# A nanobody against a JAB domain-containing protein

A surface that mixes exposed hydrocarbon with carboxylates and amides asks a binder to cover the one without stranding the others away from water. The target here, a JAB domain-containing protein, presents such a mixture across a helix, a strand and an adjoining loop. All binding outcomes below are computed from predicted structures, and nothing is measured.

Target sequence: MIIIDPCVFEAMQEFAKNSHPHEVIVLLRGEKDGDDILVTDFLLPPFGLGGQGFASFPSHMLPIDFTIMGTAHSHPSGVLRPSTGDLHNFYGRIMMIIGPPYDEPNVAAYRKNGKRVSVKLANPQQ

Starting nanobody: QVQLVESGGGLVQAGGSLRLSCAASGSLPRHSIMGWYRQAPGKQRELVAAIDTFHSTYYADSVKGRFTLSRDNAKNTVYLQMNSLKPEDTAVYYCNVINRKSYWGQGTQVTVSS

Numbering is sequential along each chain and follows no antibody scheme. In the starting model, the binder's CDR3 meets the target helix from Cys7 to Asn18, CDR1 lies by the strand around Asp41, and CDR2 covers Phe15 and the loop from Leu44 onward. A substitution is carried forward only where stated.

## 1. I98K

Ile98 in the binder's CDR3 rests against target Ala11, Glu14 and Phe15. Relative to the starting design, I98K is predicted to be strongly detrimental to binding.

The lysine forms a salt bridge with Glu14 and still touches Phe15, but it leaves Ala11 and the nanobody shifts. The ion pair probably cannot repay the cost of bringing a charge into a partly nonpolar site.

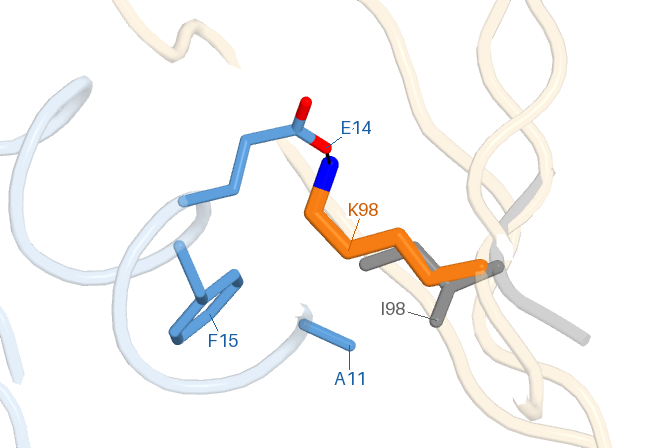
I98K beside target Ala11, Glu14 and Phe15, with the old binder laid onto the new pose (old side chain gray, new orange, target blue). Only one of the repeated predictions is pictured each time, with dashes for its possible hydrogen bonds; some don't hold up in repeat predictions, and the text doesn't count them.

## 2. N96D

Binder Asn96, also in CDR3, hydrogen-bonds to target Asn18. The predicted effect of N96D on affinity is detrimental.

The aspartate holds no stable contact, and the binder moves, rearranging its CDR1 contacts. Since the side chains are alike in size, the lost donor or the added charge is the likely cause.

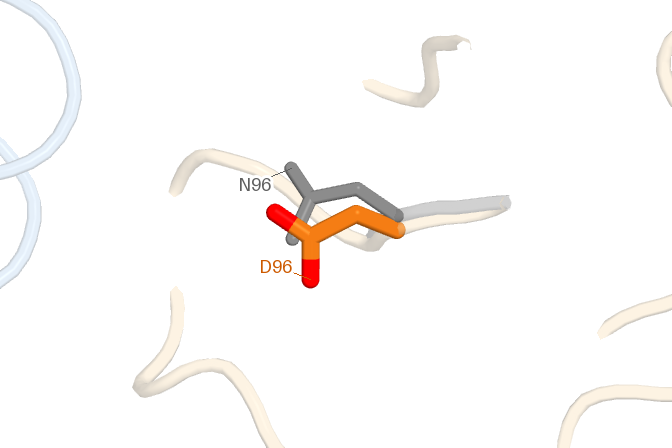
N96D, with the old binder laid onto the new pose and no target residue near enough to draw.

## 3. R100G

Arg100 of the binder's CDR3 lies against target Cys7 and forms a salt bridge with Glu10. For R100G, predicted binding is steady.

Glycine only grazes the helix, and hydrogen bonds from binder Ser56 and the Ser102 backbone disappear. The salt bridge apparently adds little net benefit, perhaps because water competes for both charges.

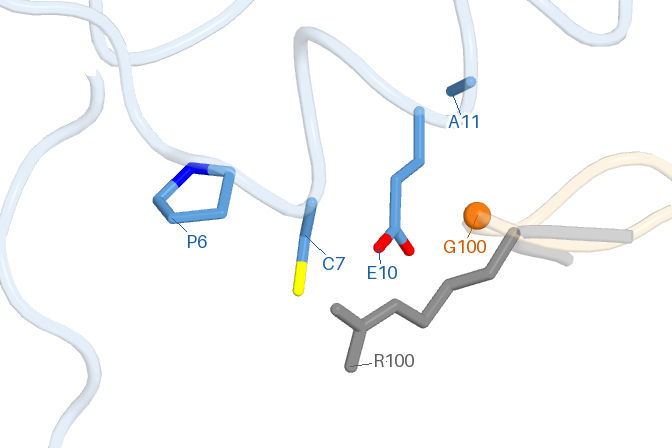
R100G with target Pro6, Cys7, Glu10 and Ala11.

## 4. I33A

Binder Ile33 in CDR1 contacts target Phe42 and Leu44. With I33A, modelled target engagement is greatly reduced relative to the best design so far.

The mutant has no reliable docking arrangement, so its contacts cannot be read. Alanine is plausibly too short to cover this hydrophobic patch.

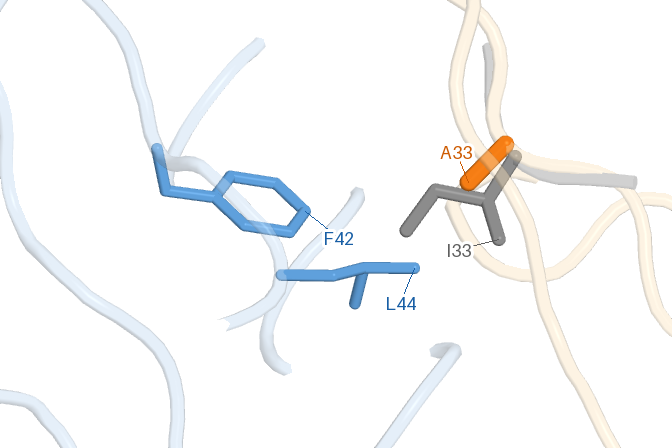
I33A laid onto the earlier pose, with target Phe42 and Leu44.

## 5. S102Q

Ser102 in the binder's CDR3 hydrogen-bonds to target Glu14 and Asn18, and its backbone also bonds to Glu14. S102Q is expected to be highly detrimental to binding.

No dependable placement emerges. Glutamine can form hydrogen bonds too, but its amide may reach too far for this close approach to the helix.

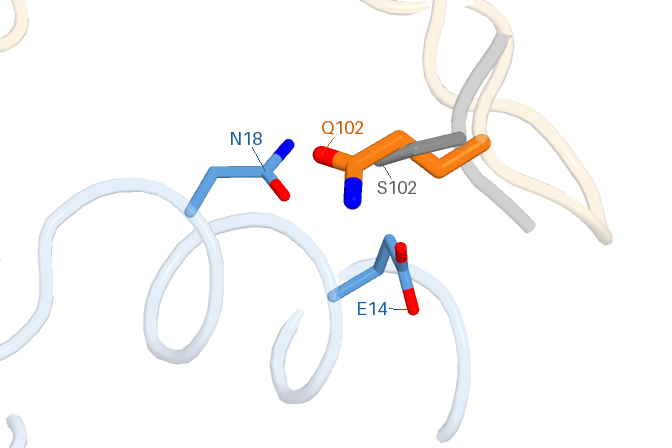
S102Q laid onto the earlier pose, with target Glu14 and Asn18.

## 6. N96H

This substitution puts an imidazole in place of the binder's Asn96 amide, the partner of target Asn18. The computed effect on affinity is severely detrimental.

The binder's position becomes uncertain. Histidine offers both a donor and an acceptor, so the result suggests that size and geometry also matter here.

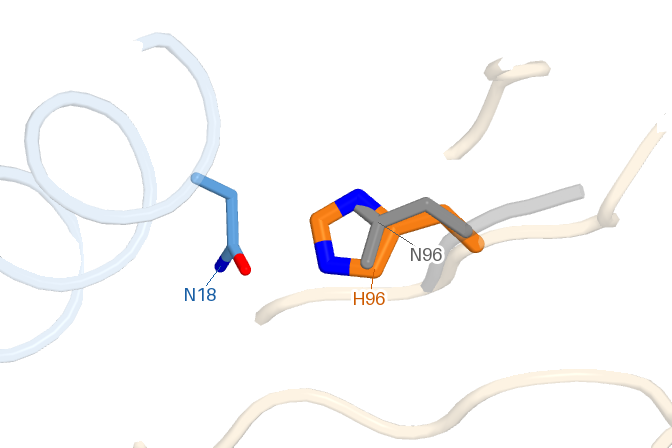
N96H beside target Asn18.

## 7. S102I

Here isoleucine replaces binder Ser102, whose hydroxyl links target Glu14 and Asn18. For S102I, predicted binding is much lower.

The model settles on no convincing complex. A larger, nonpolar side chain would probably crowd both polar partners while satisfying neither.

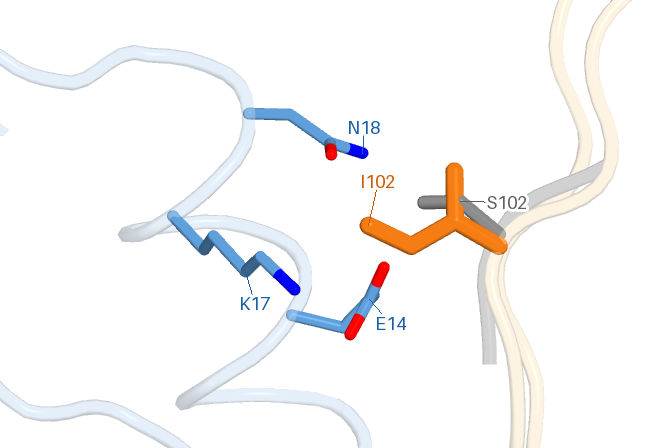
S102I laid onto the earlier pose, with target Glu14, Lys17 and Asn18.

## 8. A50Y

Binder Ala50 in CDR2 touches target Phe15. With A50Y, modelled engagement is reduced relative to the best design so far.

Tyrosine still meets Phe15, and binder Tyr37 gains a hydrogen bond to target Ser19, but the Ser102 backbone loses its bond to target Glu14. The bulky ring may disturb how the binder sits along the helix.

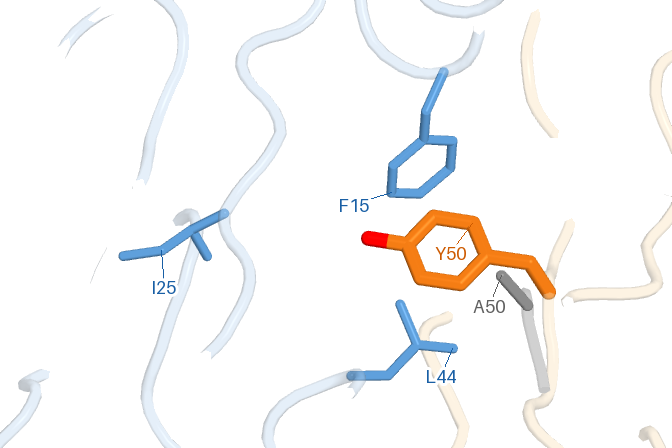
A50Y with target Phe15, Ile25 and Leu44.

## 9. H31N

His31 in the binder's CDR1 touches target Val8 and Asp41, hydrogen-bonding to the latter. H31N is predicted to be neutral for binding.

Asparagine stays against Asp41 without the hydrogen bond or the Val8 contact, so neither seems essential.

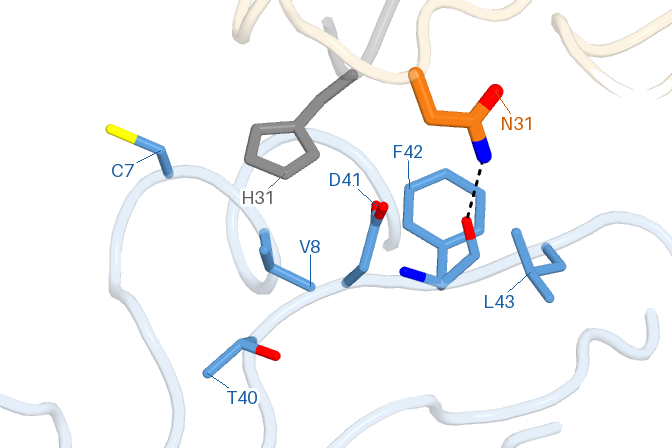
H31N with target Cys7, Val8 and Thr40 through Leu43.

## 10. R30Y

Binder Arg30 in CDR1 forms a salt bridge with target Asp41. The expected effect of R30Y on affinity is detrimental.

Tyrosine finds no lasting partner on the target. Loss of the charge pair is the simplest explanation.

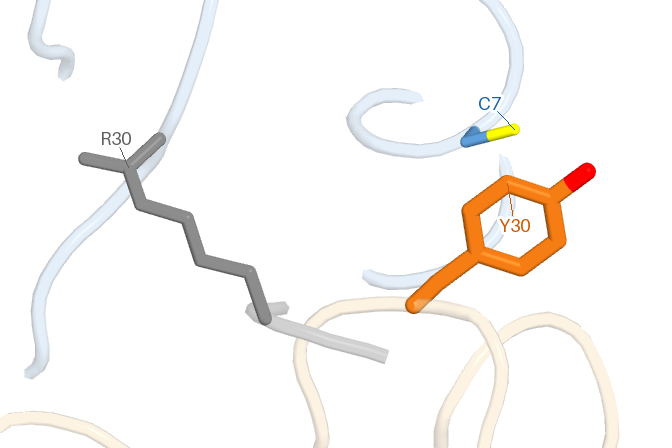
R30Y near target Cys7, with the old binder laid onto the new pose.

## 11. S102T

This mutant adds a methyl group to binder Ser102, next to target Glu14 and Asn18. For S102T, computed binding is about unchanged.

Threonine keeps the serine's hydrogen bonds, although binder Ile98 slips off target Ala11 and binder Trp104 off Asn18. Set beside glutamine and isoleucine, this suggests a need for a hydroxyl close to the backbone.

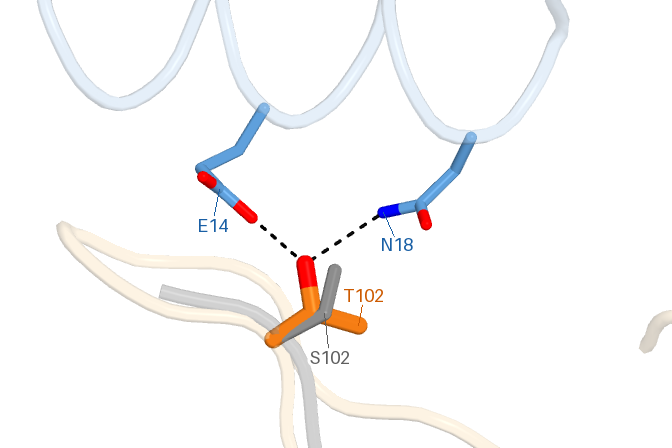
S102T with target Glu14 and Asn18.

## 12. Y59D

Binder Tyr59 in CDR2 makes a backbone-to-backbone hydrogen bond with target Gly48. With Y59D, predicted engagement is comparable to that of the best design so far.

Aspartate preserves the bond. The contact uses only main-chain atoms, which probably explains why so different a side chain is tolerated.

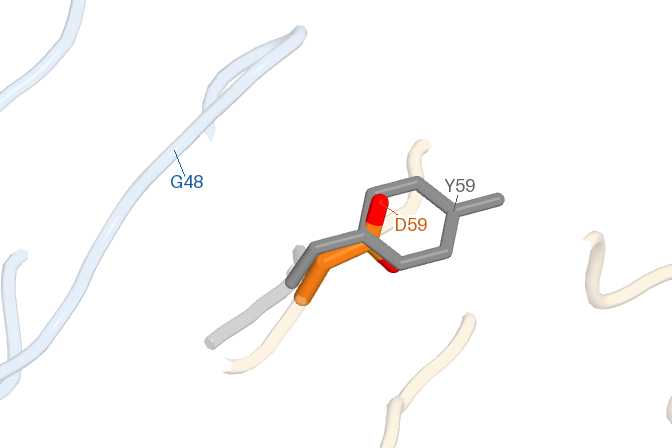
Y59D beside target Gly48.

## 13. R30I

Isoleucine now replaces binder Arg30, the ionic partner of target Asp41. R30I is predicted to be detrimental to binding.

Like tyrosine, it makes no persistent contact. The shared result for an aromatic and an aliphatic residue points to the missing positive charge.

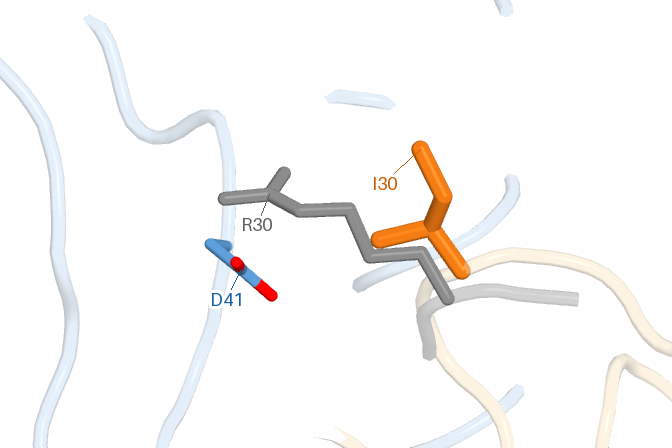
R30I with target Asp41.

## 14. Y58I

Tyr58 in the binder's CDR2 touches target Phe15, Ile25, Leu44, Pro45 and Gly48 through Gly50, and hydrogen-bonds to the backbones of Ile25 and Leu49. The predicted effect of Y58I on affinity is beneficial, and this mutant becomes the best design so far.

Isoleucine lies against Phe15, Leu44 and Gly48 without those hydrogen bonds, and binder His31 loses contact with target Asp41. The contacts alone do not explain the gain, though a compact aliphatic group may fit between helix and loop with less strain.

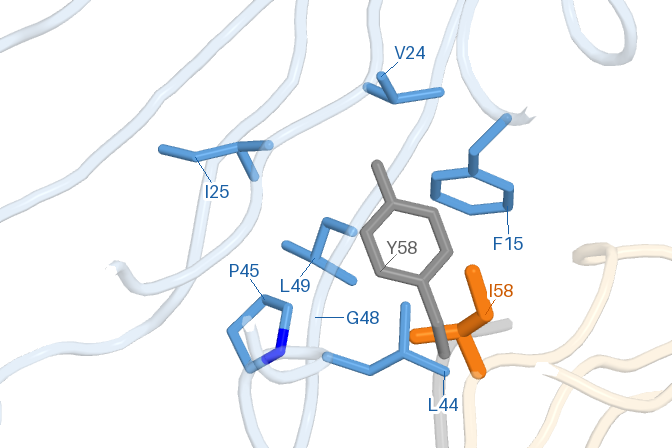
Y58I among target Phe15, Val24, Ile25, Leu44, Pro45, Gly48 and Leu49.

## 15. N96R

In the design carrying Y58I, binder Asn96 only brushes target Asn18. For N96R, predicted binding is far lower.

No trustworthy pose is found. Arginine is probably too large for the space, and together with aspartate and histidine it suggests a preference for a small, neutral side chain.

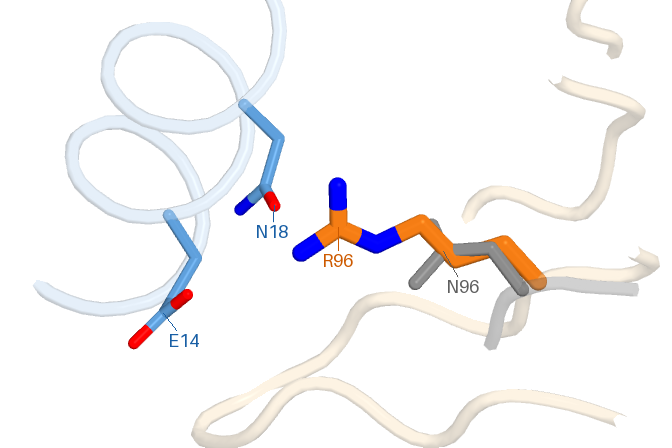
N96R with target Glu14 and Asn18.

## 16. S56N

Binder Ser56 in CDR2 touches target Leu44 and hydrogen-bonds to its backbone. With S56N, modelled engagement is improved relative to the best design so far, and the substitution is carried forward with Y58I.

Asparagine remains against Leu44 but gives up the hydrogen bond. It may cover the leucine more snugly, although the contacts offer no clear reason for the improvement.

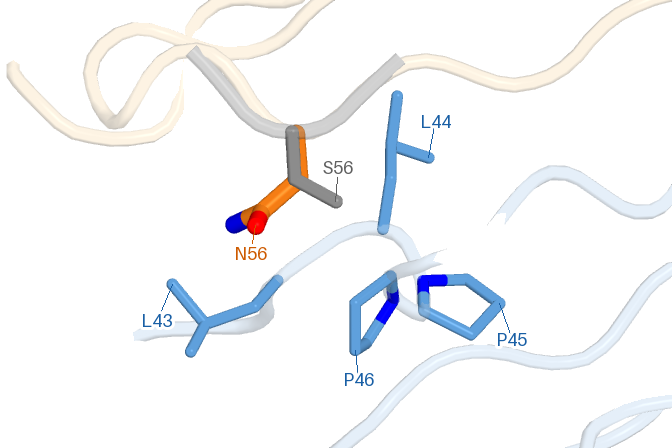
S56N with target Leu43, Leu44, Pro45 and Pro46.

## 17. S102L

In the design carrying Y58I and S56N, binder Ser102 still hydrogen-bonds to target Glu14 and Asn18. S102L is expected to be strongly detrimental to binding.

Leucine touches Glu14 but makes none of those bonds. Farther away, binder Arg30 loses its salt bridge to target Asp41, and binder His31 leaves Cys7 and Val8. Exchanging the short hydroxyl for bulk seems to loosen the interface as far as CDR1.

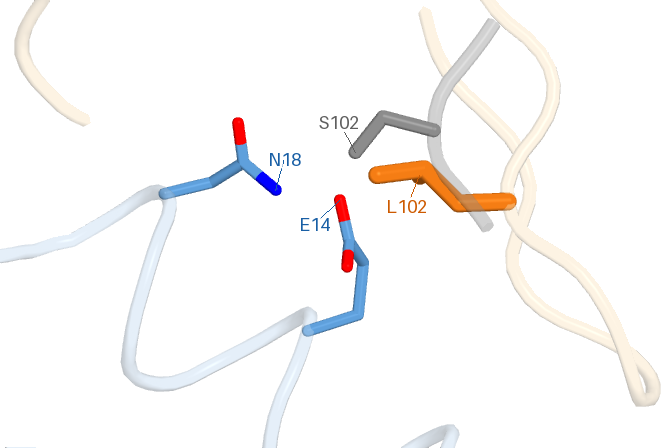
S102L with target Glu14 and Asn18.

## What this target asks of a binder

The best design overall carries S56N and Y58I. It is predicted to bind far better than the starting nanobody, and its interface is modelled with confidence.

Final sequence: QVQLVESGGGLVQAGGSLRLSCAASGSLPRHSIMGWYRQAPGKQRELVAAIDTFHNTIYADSVKGRFTLSRDNAKNTVYLQMNSLKPEDTAVYYCNVINRKSYWGQGTQVTVSS

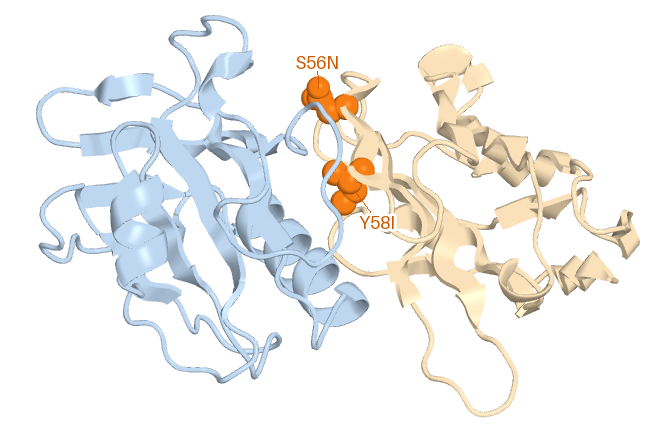
The final complex, with the target pale blue, the binder pale orange and the S56N and Y58I side chains as orange spheres.

The predictions favor aliphatic side chains over the target's hydrophobic patch: binder Ile33 on Phe42 and Leu44, Ile58 on Phe15, Leu44 and Pro45, and Ile98 on Ala11 and Phe15. Nearby, they prefer alanine to tyrosine at binder position 50 and asparagine to serine at 56.

At the polar contacts, they favor a small neutral amide at binder position 96 for target Asn18, serine or threonine at 102 for Glu14 and Asn18, and arginine at 30 for Asp41. Binder positions 31, 59 and 100 each tolerate the one substitution tried.

The changes to avoid are charge at 96 or 98, bulk at 50, 96 or 102, a shortened side chain at 33 and loss of the cation at 30. Both retained substitutions give up hydrogen bonds, which suggests that near target Leu44, predicted affinity depends more on side-chain fit than on polar bonding.